# Redesigning a minibinder for a bacterial Fe(2+)-trafficking protein

The target is a probable Fe(2+)-trafficking protein from bacteria: MARMVFCQVLKREAPALEEAPYPGELGQRIIDNVSAEGWKQWLERLTTIINENRLSTADPGSLELIEKHMIGFLFDEGDYGGLPSGFVPQGQKK

The starting binder is: GYRTVTIPFPYPDYEGGEREIYPGTVTFEFAKSISPVEIIMIIMIILKLAKDAKLSAKEVDEFIYLVREKLKNKKEATLRDIDKVFQEFLRLRQ

Predicted structure:
Amino acid sequence: MARMVFCQVLKREAPALEEAPYPGELGQRIIDNVSAEGWKQWLERLTTIINENRLSTADPGSLELIEKHMIGFLFDEGDYGGLPSGFVPQGQKK
Amino acid sequence: GYRTVTIPFPYPDYEGGEREIYPGTVTFEFAKSISPVEIIMIIMIILKLAKDAKLSAKEVDEFIYLVREKLKNKKEATLRDIDKVFQEFLRLRQ
Repeated sequence: MARMVFCQVLKREAPALEEAPYPGELGQRIIDNVSAEGWKQWLERLTTIINENRLSTADPGSLELIEKHMIGFLFDEGDYGGLPSGFVPQGQKK
Repeated sequence: GYRTVTIPFPYPDYEGGEREIYPGTVTFEFAKSISPVEIIMIIMIILKLAKDAKLSAKEVDEFIYLVREKLKNKKEATLRDIDKVFQEFLRLRQ
């Protein structure tokens, strides 16, 4: 059965995820507050980050950086301009 | 064919005294059909579970080995799949 949640990404009610996509308290926060479509938009954002070769850096903190960006993206916590220049969306350069 | 990903992993519970460690690394093998986004999310899930359970470096290596063996034929792995392997790992180490 599809449940509805008020999606923090879409800013409206939308079908929920069927199960938590991430472990721990963050995973619970995601399933309670992010729709399936909102989660898909995060995966698209992550795809863009990966395609720009930001993850080719073998940096011990790279995974923590991705988690922090995920939290900012999903919950609108004001991180779009505060990331390293490598995480700035390049599709806005027309 | 398979895709191999090697990333740094800090081992926060090591206290050797005379010699500091090591870049810890973890190596994953995935079917080539798995997208890079799925690989990154799988790796993040594994490492989050390991950190939350405060696994030692040796235990992390053993957990990762078990994940590889249990999931080596899968084209994708969900949190549910990885968590099942994690619970089995925890039971075995008592």

All structures and outcomes here are computed predictions rather than laboratory measurements.

## Round 1

What happens with alanine in place of both Pro8 and Leu49 in the binder?

The pair is predicted to impair binding, so the starting design remains the current lead. Ala8 still meets target Ala58 and Pro60 and adds a backbone hydrogen bond to Thr57, but the short Ala49 hardly reaches target Pro23. Lost packing may outweigh the new bond.

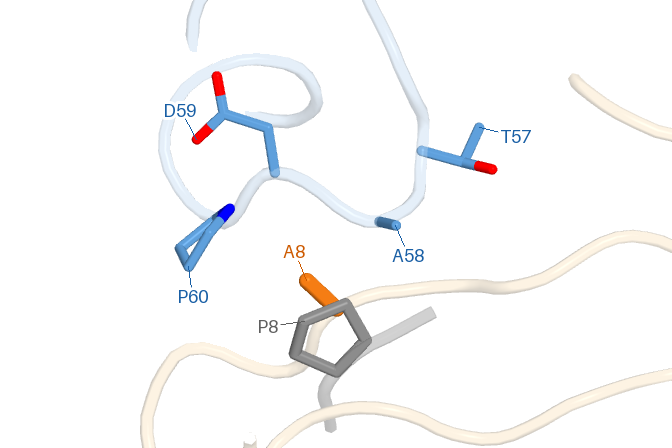
Alanine (orange) in place of binder Pro8 (gray), with target Thr57, Ala58, Asp59 and Pro60 in blue. Throughout, dashed lines are the polar contacts of just the one model drawn; some don't hold up in repeat predictions, and the text doesn't count them.

## Round 2

How does arginine in place of Lys51, in the binder's first helix, fare?

It scores level with the current lead and is not kept. Lys51 has no consistent partner, whereas arginine forms a salt bridge with target Glu64. Binder Val37 meanwhile loses target Ile50, which may offset the gain.

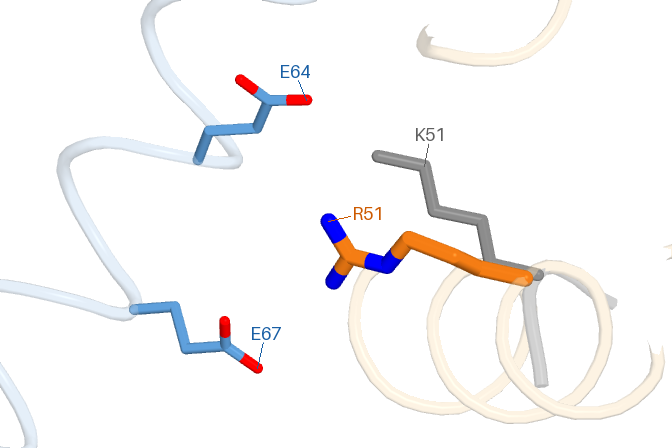
Arginine in place of binder Lys51, with target Glu64 and Glu67.

## Round 3

What about proline in place of Ile40 and leucine in place of Met44, in the same helix?

Predicted affinity falls. The binder shifts: position 40 trades target Ile50 for Leu46, and position 44 leaves target Tyr22 and Glu67 for Leu46, Thr57 and Leu63. Proline lacks the amide hydrogen a helix relies on and may distort it, though either mutation could be responsible.

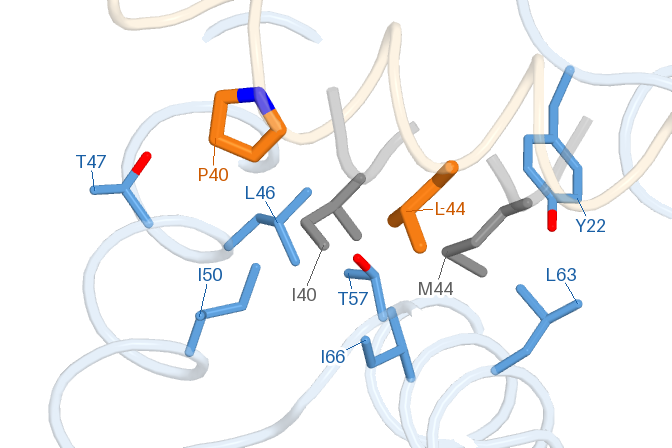
Proline and leucine in place of binder Ile40 and Met44, with target residues including Tyr22, Leu46, Ile50 and Leu63.

## Round 4

Does methionine in place of Ile45, also in the first helix, make a difference?

Predicted affinity holds steady, and isoleucine stays. Both side chains lie against target Tyr22 and Pro23, suggesting that flexible, nonpolar methionine covers these rings about equally well.

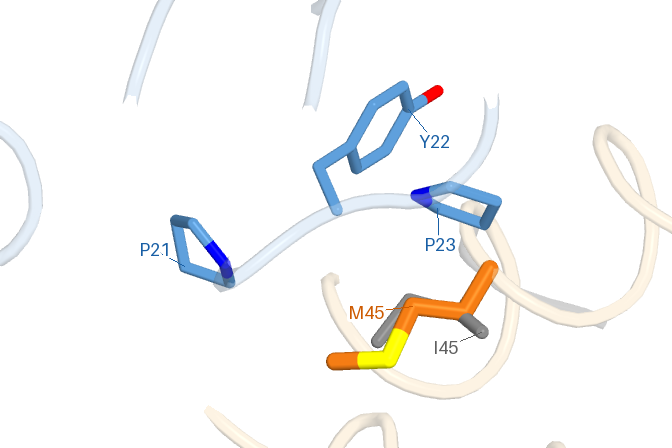
Methionine in place of binder Ile45, with target Pro21, Tyr22 and Pro23.

## Round 5

What follows from valine in place of binder Ile40 and alanine in place of Leu49?

This design scores below the current lead. Val40 keeps target Ile50, but Ala49 loses its hold on target Pro23. Both designs with Ala49 fall behind, which hints that leucine's reach matters, although neither tests it alone.

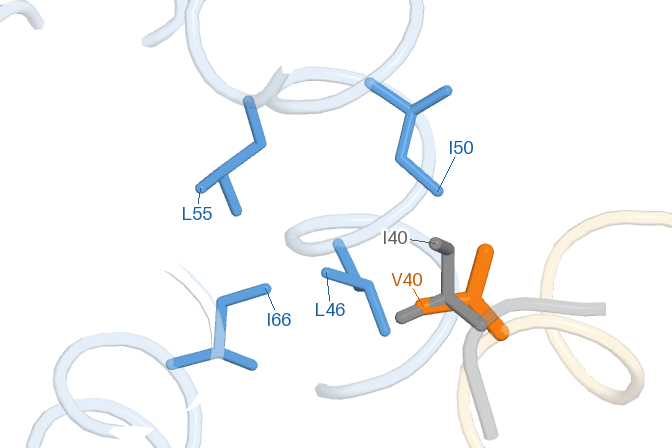
Valine in place of binder Ile40, with target Leu46, Ile50, Leu55 and Ile66.

## Round 6

How does the binder respond to tyrosine in place of Pro8 and lysine in place of Arg80?

Predicted binding is essentially unchanged, and neither mutation is kept. On the first strand, Tyr8 retains target Ala58 and exchanges Pro60 for Asp59. In the third helix, Lys80 keeps the positive charge and rests against target Glu19, which arginine only grazes.

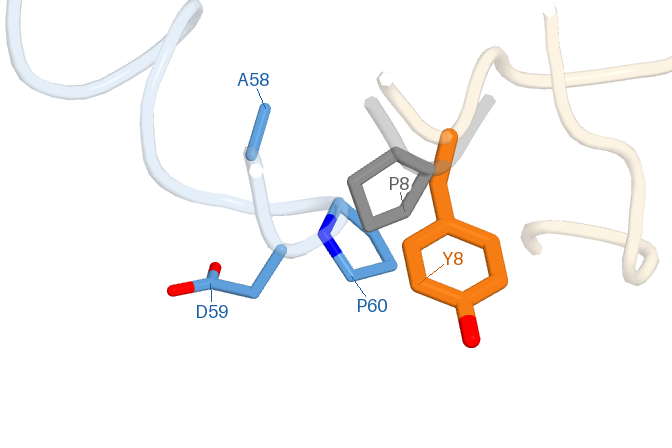
Tyrosine in place of binder Pro8, with target Ala58, Asp59 and Pro60.

## Round 7

What does glutamate in place of binder Ile45 do?

Predicted affinity falls sharply. The complex cannot be modelled with confidence, so the new contacts are unknown. Isoleucine covers target Tyr22 and Pro23, and burying a charge against those rings would probably strip it of water without supplying a partner.

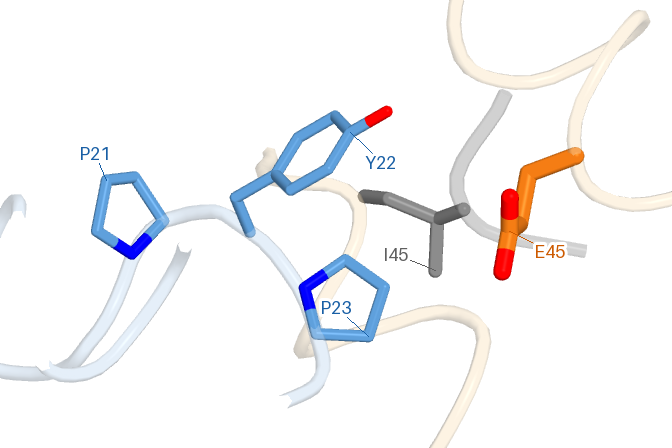
Glutamate in place of binder Ile45, with target Pro21, Tyr22 and Pro23.

## Round 8

And tryptophan in place of binder Ile45?

It is predicted to impair binding. Tryptophan keeps target Tyr22 and Pro23 and adds Pro21, but binder Leu79 loses target Pro23 and binder Val37 loses target Ile50. The large ring may gain its own contact by displacing other side chains.

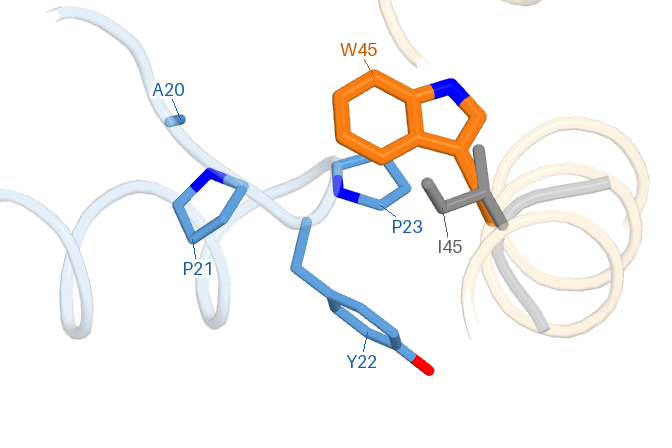
Tryptophan in place of binder Ile45, with target Ala20, Pro21, Tyr22 and Pro23.

## Round 9

What comes of alanine in place of Leu79 and asparagine in place of Arg80, in the binder's third helix?

The design roughly ties with the current lead, which stands. Ala79 keeps target Pro21 and Tyr22 while giving up Ala20 and Pro23. Asn80, like arginine, only brushes target Glu19. This part of the binder appears to tolerate smaller side chains.

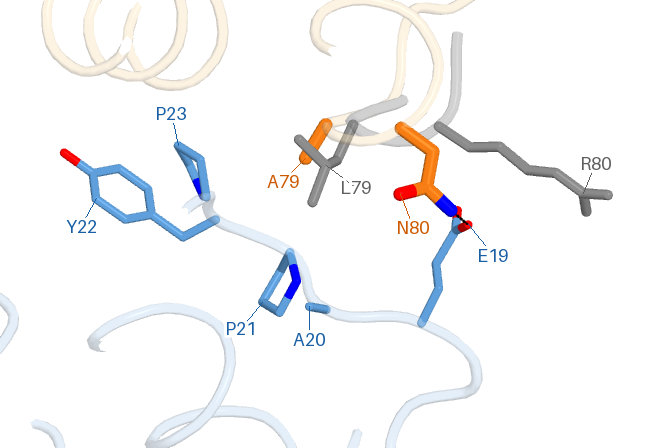
Alanine and asparagine in place of binder Leu79 and Arg80, with target Glu19 through Pro23.

## Round 10

What is the effect of leucine in place of binder Ile7 and alanine in place of Val37?

Predicted affinity rises, and this design becomes the current lead. Strand position 7 moves from a glancing touch on target Leu63 to contact with Ala58. In the first helix, Ala37 keeps target Leu43, Leu46 and Thr47 but releases Ile50.

Binder Ile40 now reaches target Leu46, and binder Met41 reaches target Met70, so alanine may let the helix settle closer, though the mutations are not tested separately. Binder Arg80 also forms a salt bridge with target Glu19, but that pairing appears in earlier ties and losses too.

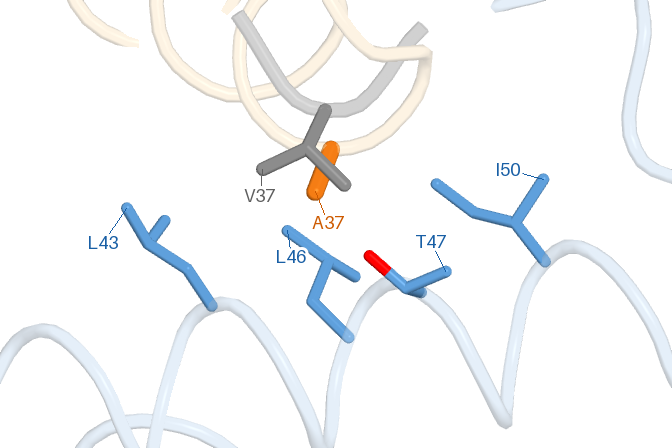
Alanine in place of binder Val37, with target Leu43, Leu46, Thr47 and Ile50.

## Round 11

Does threonine in place of Ser56, in a binder loop, matter?

The mutation scores below the current lead. Neither residue has a lasting contact with the target, and binder Pro8 even gains target Thr57. The contacts do not explain the result.

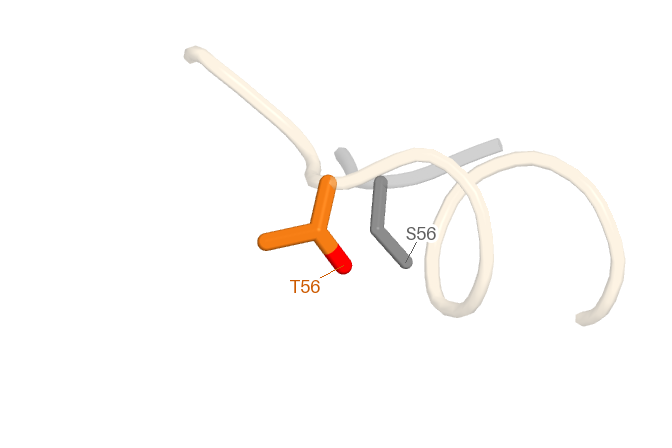
Threonine in place of binder Ser56, with no target residue near enough to draw.

## Round 12

How do phenylalanine in place of binder Ala37 and tyrosine in place of Leu49 fare?

Together they are predicted to impair binding. Phe37 gains target Ile50 and loses Leu43, while binder Ile40 comes away from target Leu46 and Ile50. Tyr49 only skims target Pro23. The ring at 37 may crowd out Ile40, but losing Leu49 could also contribute.

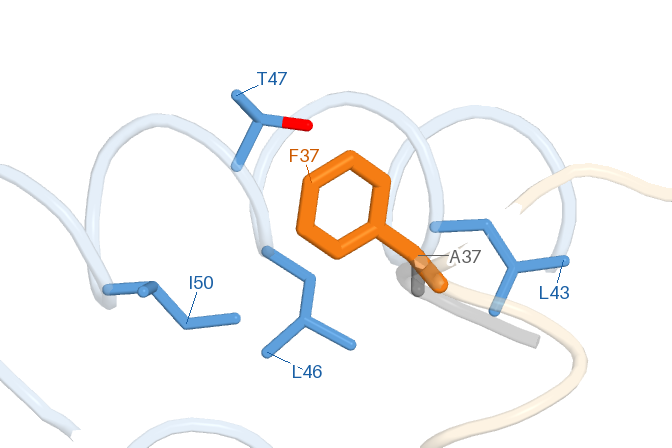
Phenylalanine in place of binder Ala37, with target Leu43, Leu46, Thr47 and Ile50.

## Round 13

What about glycine in place of Asn73, in a binder loop?

It is predicted to improve binding and joins the current lead. Neither residue steadily touches the target, so the contacts offer no explanation. Glycine permits unusual backbone angles and might ease the loop, but that is conjecture.

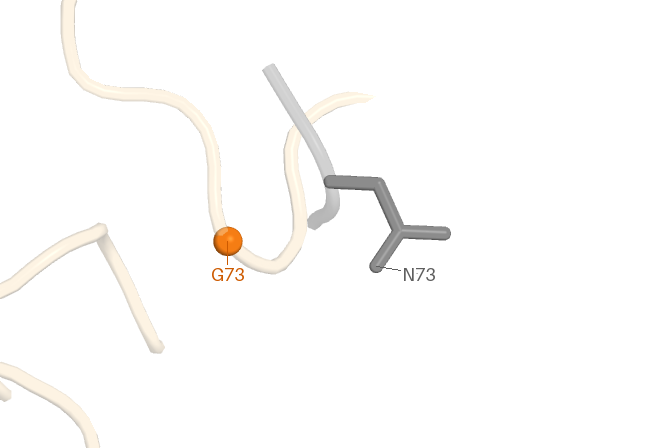
Glycine in place of binder Asn73, with no target residue near enough to draw.

## Round 14

What happens with leucine in place of binder Ile45?

Predicted affinity falls. Leucine keeps target Pro23 but loses Tyr22. Since the two side chains are equal in size and both nonpolar, shape seems to matter against this target loop.

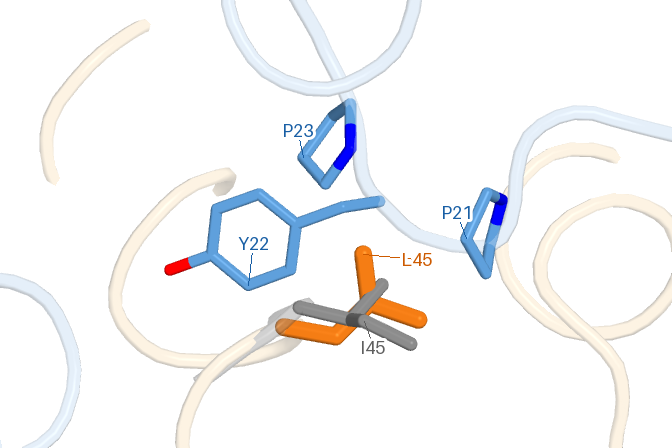
Leucine in place of binder Ile45, with target Pro21, Tyr22 and Pro23.

## Round 15

Where do tyrosine in place of binder Pro36 and serine in place of Thr78 leave the design?

It scores below the current lead. In the first helix, Tyr36 meets target Ile50 just as proline does, and loop residue Ser78 picks up a faint touch on target Glu19. The binder's strand gains contacts with target Thr57, Ala58 and Pro60, so the contacts leave the decline unexplained.

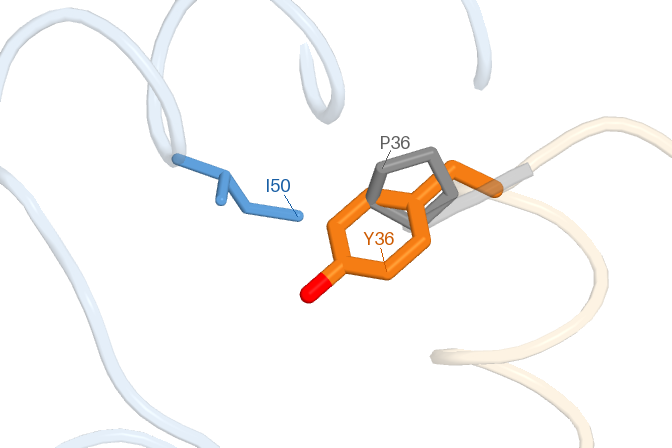
Tyrosine in place of binder Pro36, with target Ile50.

## Round 16

What results from phenylalanine in place of binder Ile45 and histidine in place of Leu79?

The pair is predicted to impair binding. Phe45 adds target Pro21 to Tyr22 and Pro23, while the more polar His79 meets only target Pro21, leaving Ala20, Tyr22 and Pro23. As with tryptophan, a ring at 45 may compete with position 79, though histidine's share is unknown.

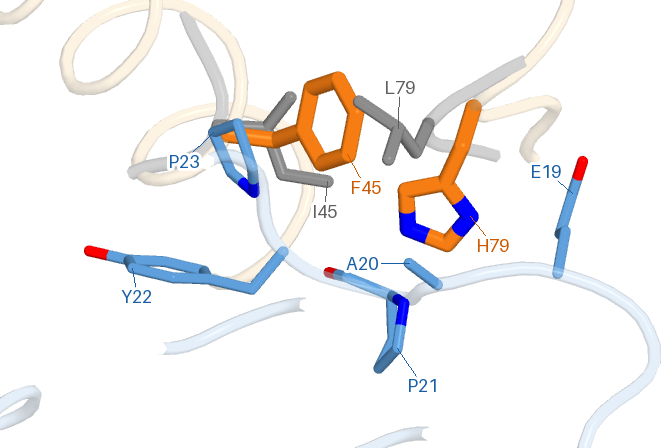
Phenylalanine and histidine in place of binder Ile45 and Leu79, with target Glu19 through Pro23.

## Round 17

Does alanine in place of Pro10, on the binder's first strand, change anything?

Predicted affinity stays about the same, and proline is retained. Ala10 settles against target Ala58 and Pro60, where proline has no regular partner, and binder Pro8 gains a backbone hydrogen bond to target Thr57. Extra contacts with this target loop again bring no net benefit.

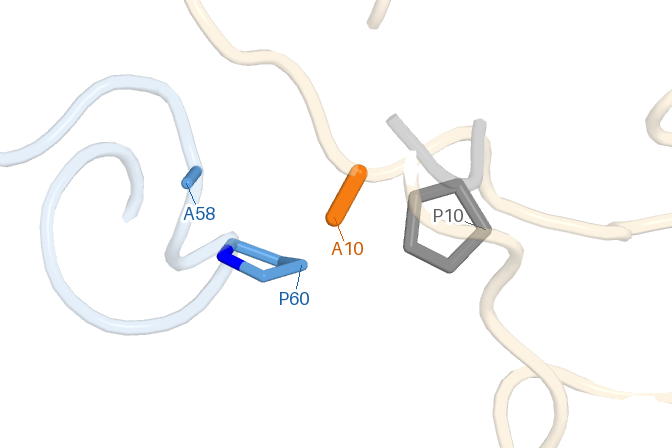
Alanine in place of binder Pro10, with the old binder overlaid on the new pose beside target Ala58 and Pro60.

## Round 18

How does the binder fare with leucine in place of Ile43 and serine in place of Thr78?

It scores above the current lead and replaces it. In the first helix, Leu43 sits against target Leu63, which isoleucine scarcely reaches, and binder Leu47 joins it there. Ser78 again only grazes target Glu19. Better nonpolar cover of target Leu63 is a plausible cause, although Leu43 is never tested alone.

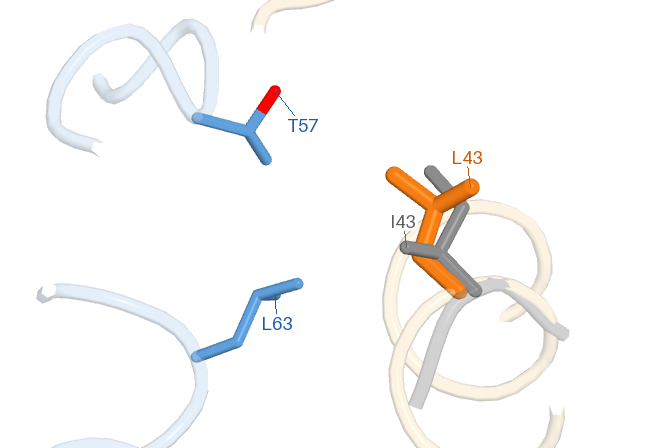
Leucine in place of binder Ile43, with target Thr57 and Leu63.

## What this target wants from a binder

The best design comes from round 18 and carries Leu7, Ala37, Leu43, Gly73 and Ser78. It scores far above the start, and its interface is predicted with confidence.

Its sequence is: GYRTVTLPFPYPDYEGGEREIYPGTVTFEFAKSISPAEIIMILMIILKLAKDAKLSAKEVDEFIYLVREKLKGKKEASLRDIDKVFQEFLRLRQ

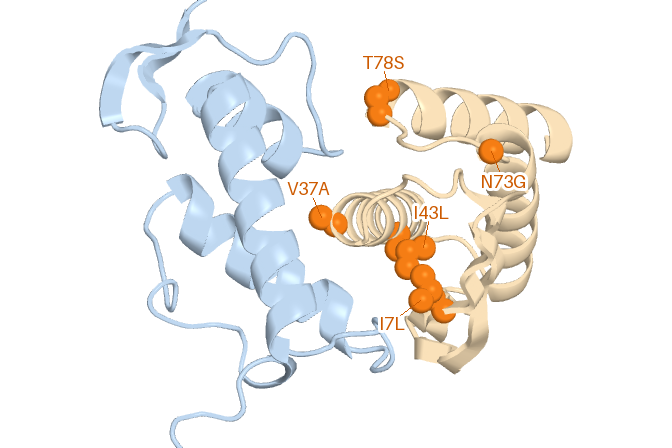
The final complex, with the target pale blue, the binder pale orange and side chains that differ from the start as orange spheres.

The predictions favor a nonpolar helix face laid across the target's helices. Binder Ile40, Met41 and Met44 form its center, together covering target Tyr22, Trp39, Leu46, Ile50, Leu63, Ile66 and Met70. Around them, the best design has a small alanine at 37 and leucines at 43 and 47 against target Leu63.

The target loop from Ala20 to Pro23 is covered by binder Ile45, Lys48, Leu49 and Leu79. Position 45 appears selective: isoleucine and methionine suit it, leucine and tryptophan score lower, and glutamate far lower. Leucine looks worth keeping at 49, while 79 seems able to shrink.

Binder Lys51 and Arg80 form salt bridges with target Glu64 and Glu19 in the final model, but gaining such a pair does not reliably raise predicted affinity. The predictions argue most strongly against a negative charge at 45 and, less certainly because the mutations come in pairs, against proline at 40 and aromatic rings at 36 or 37. Overall, they favor nonpolar side chains that fill the space without displacing their neighbors.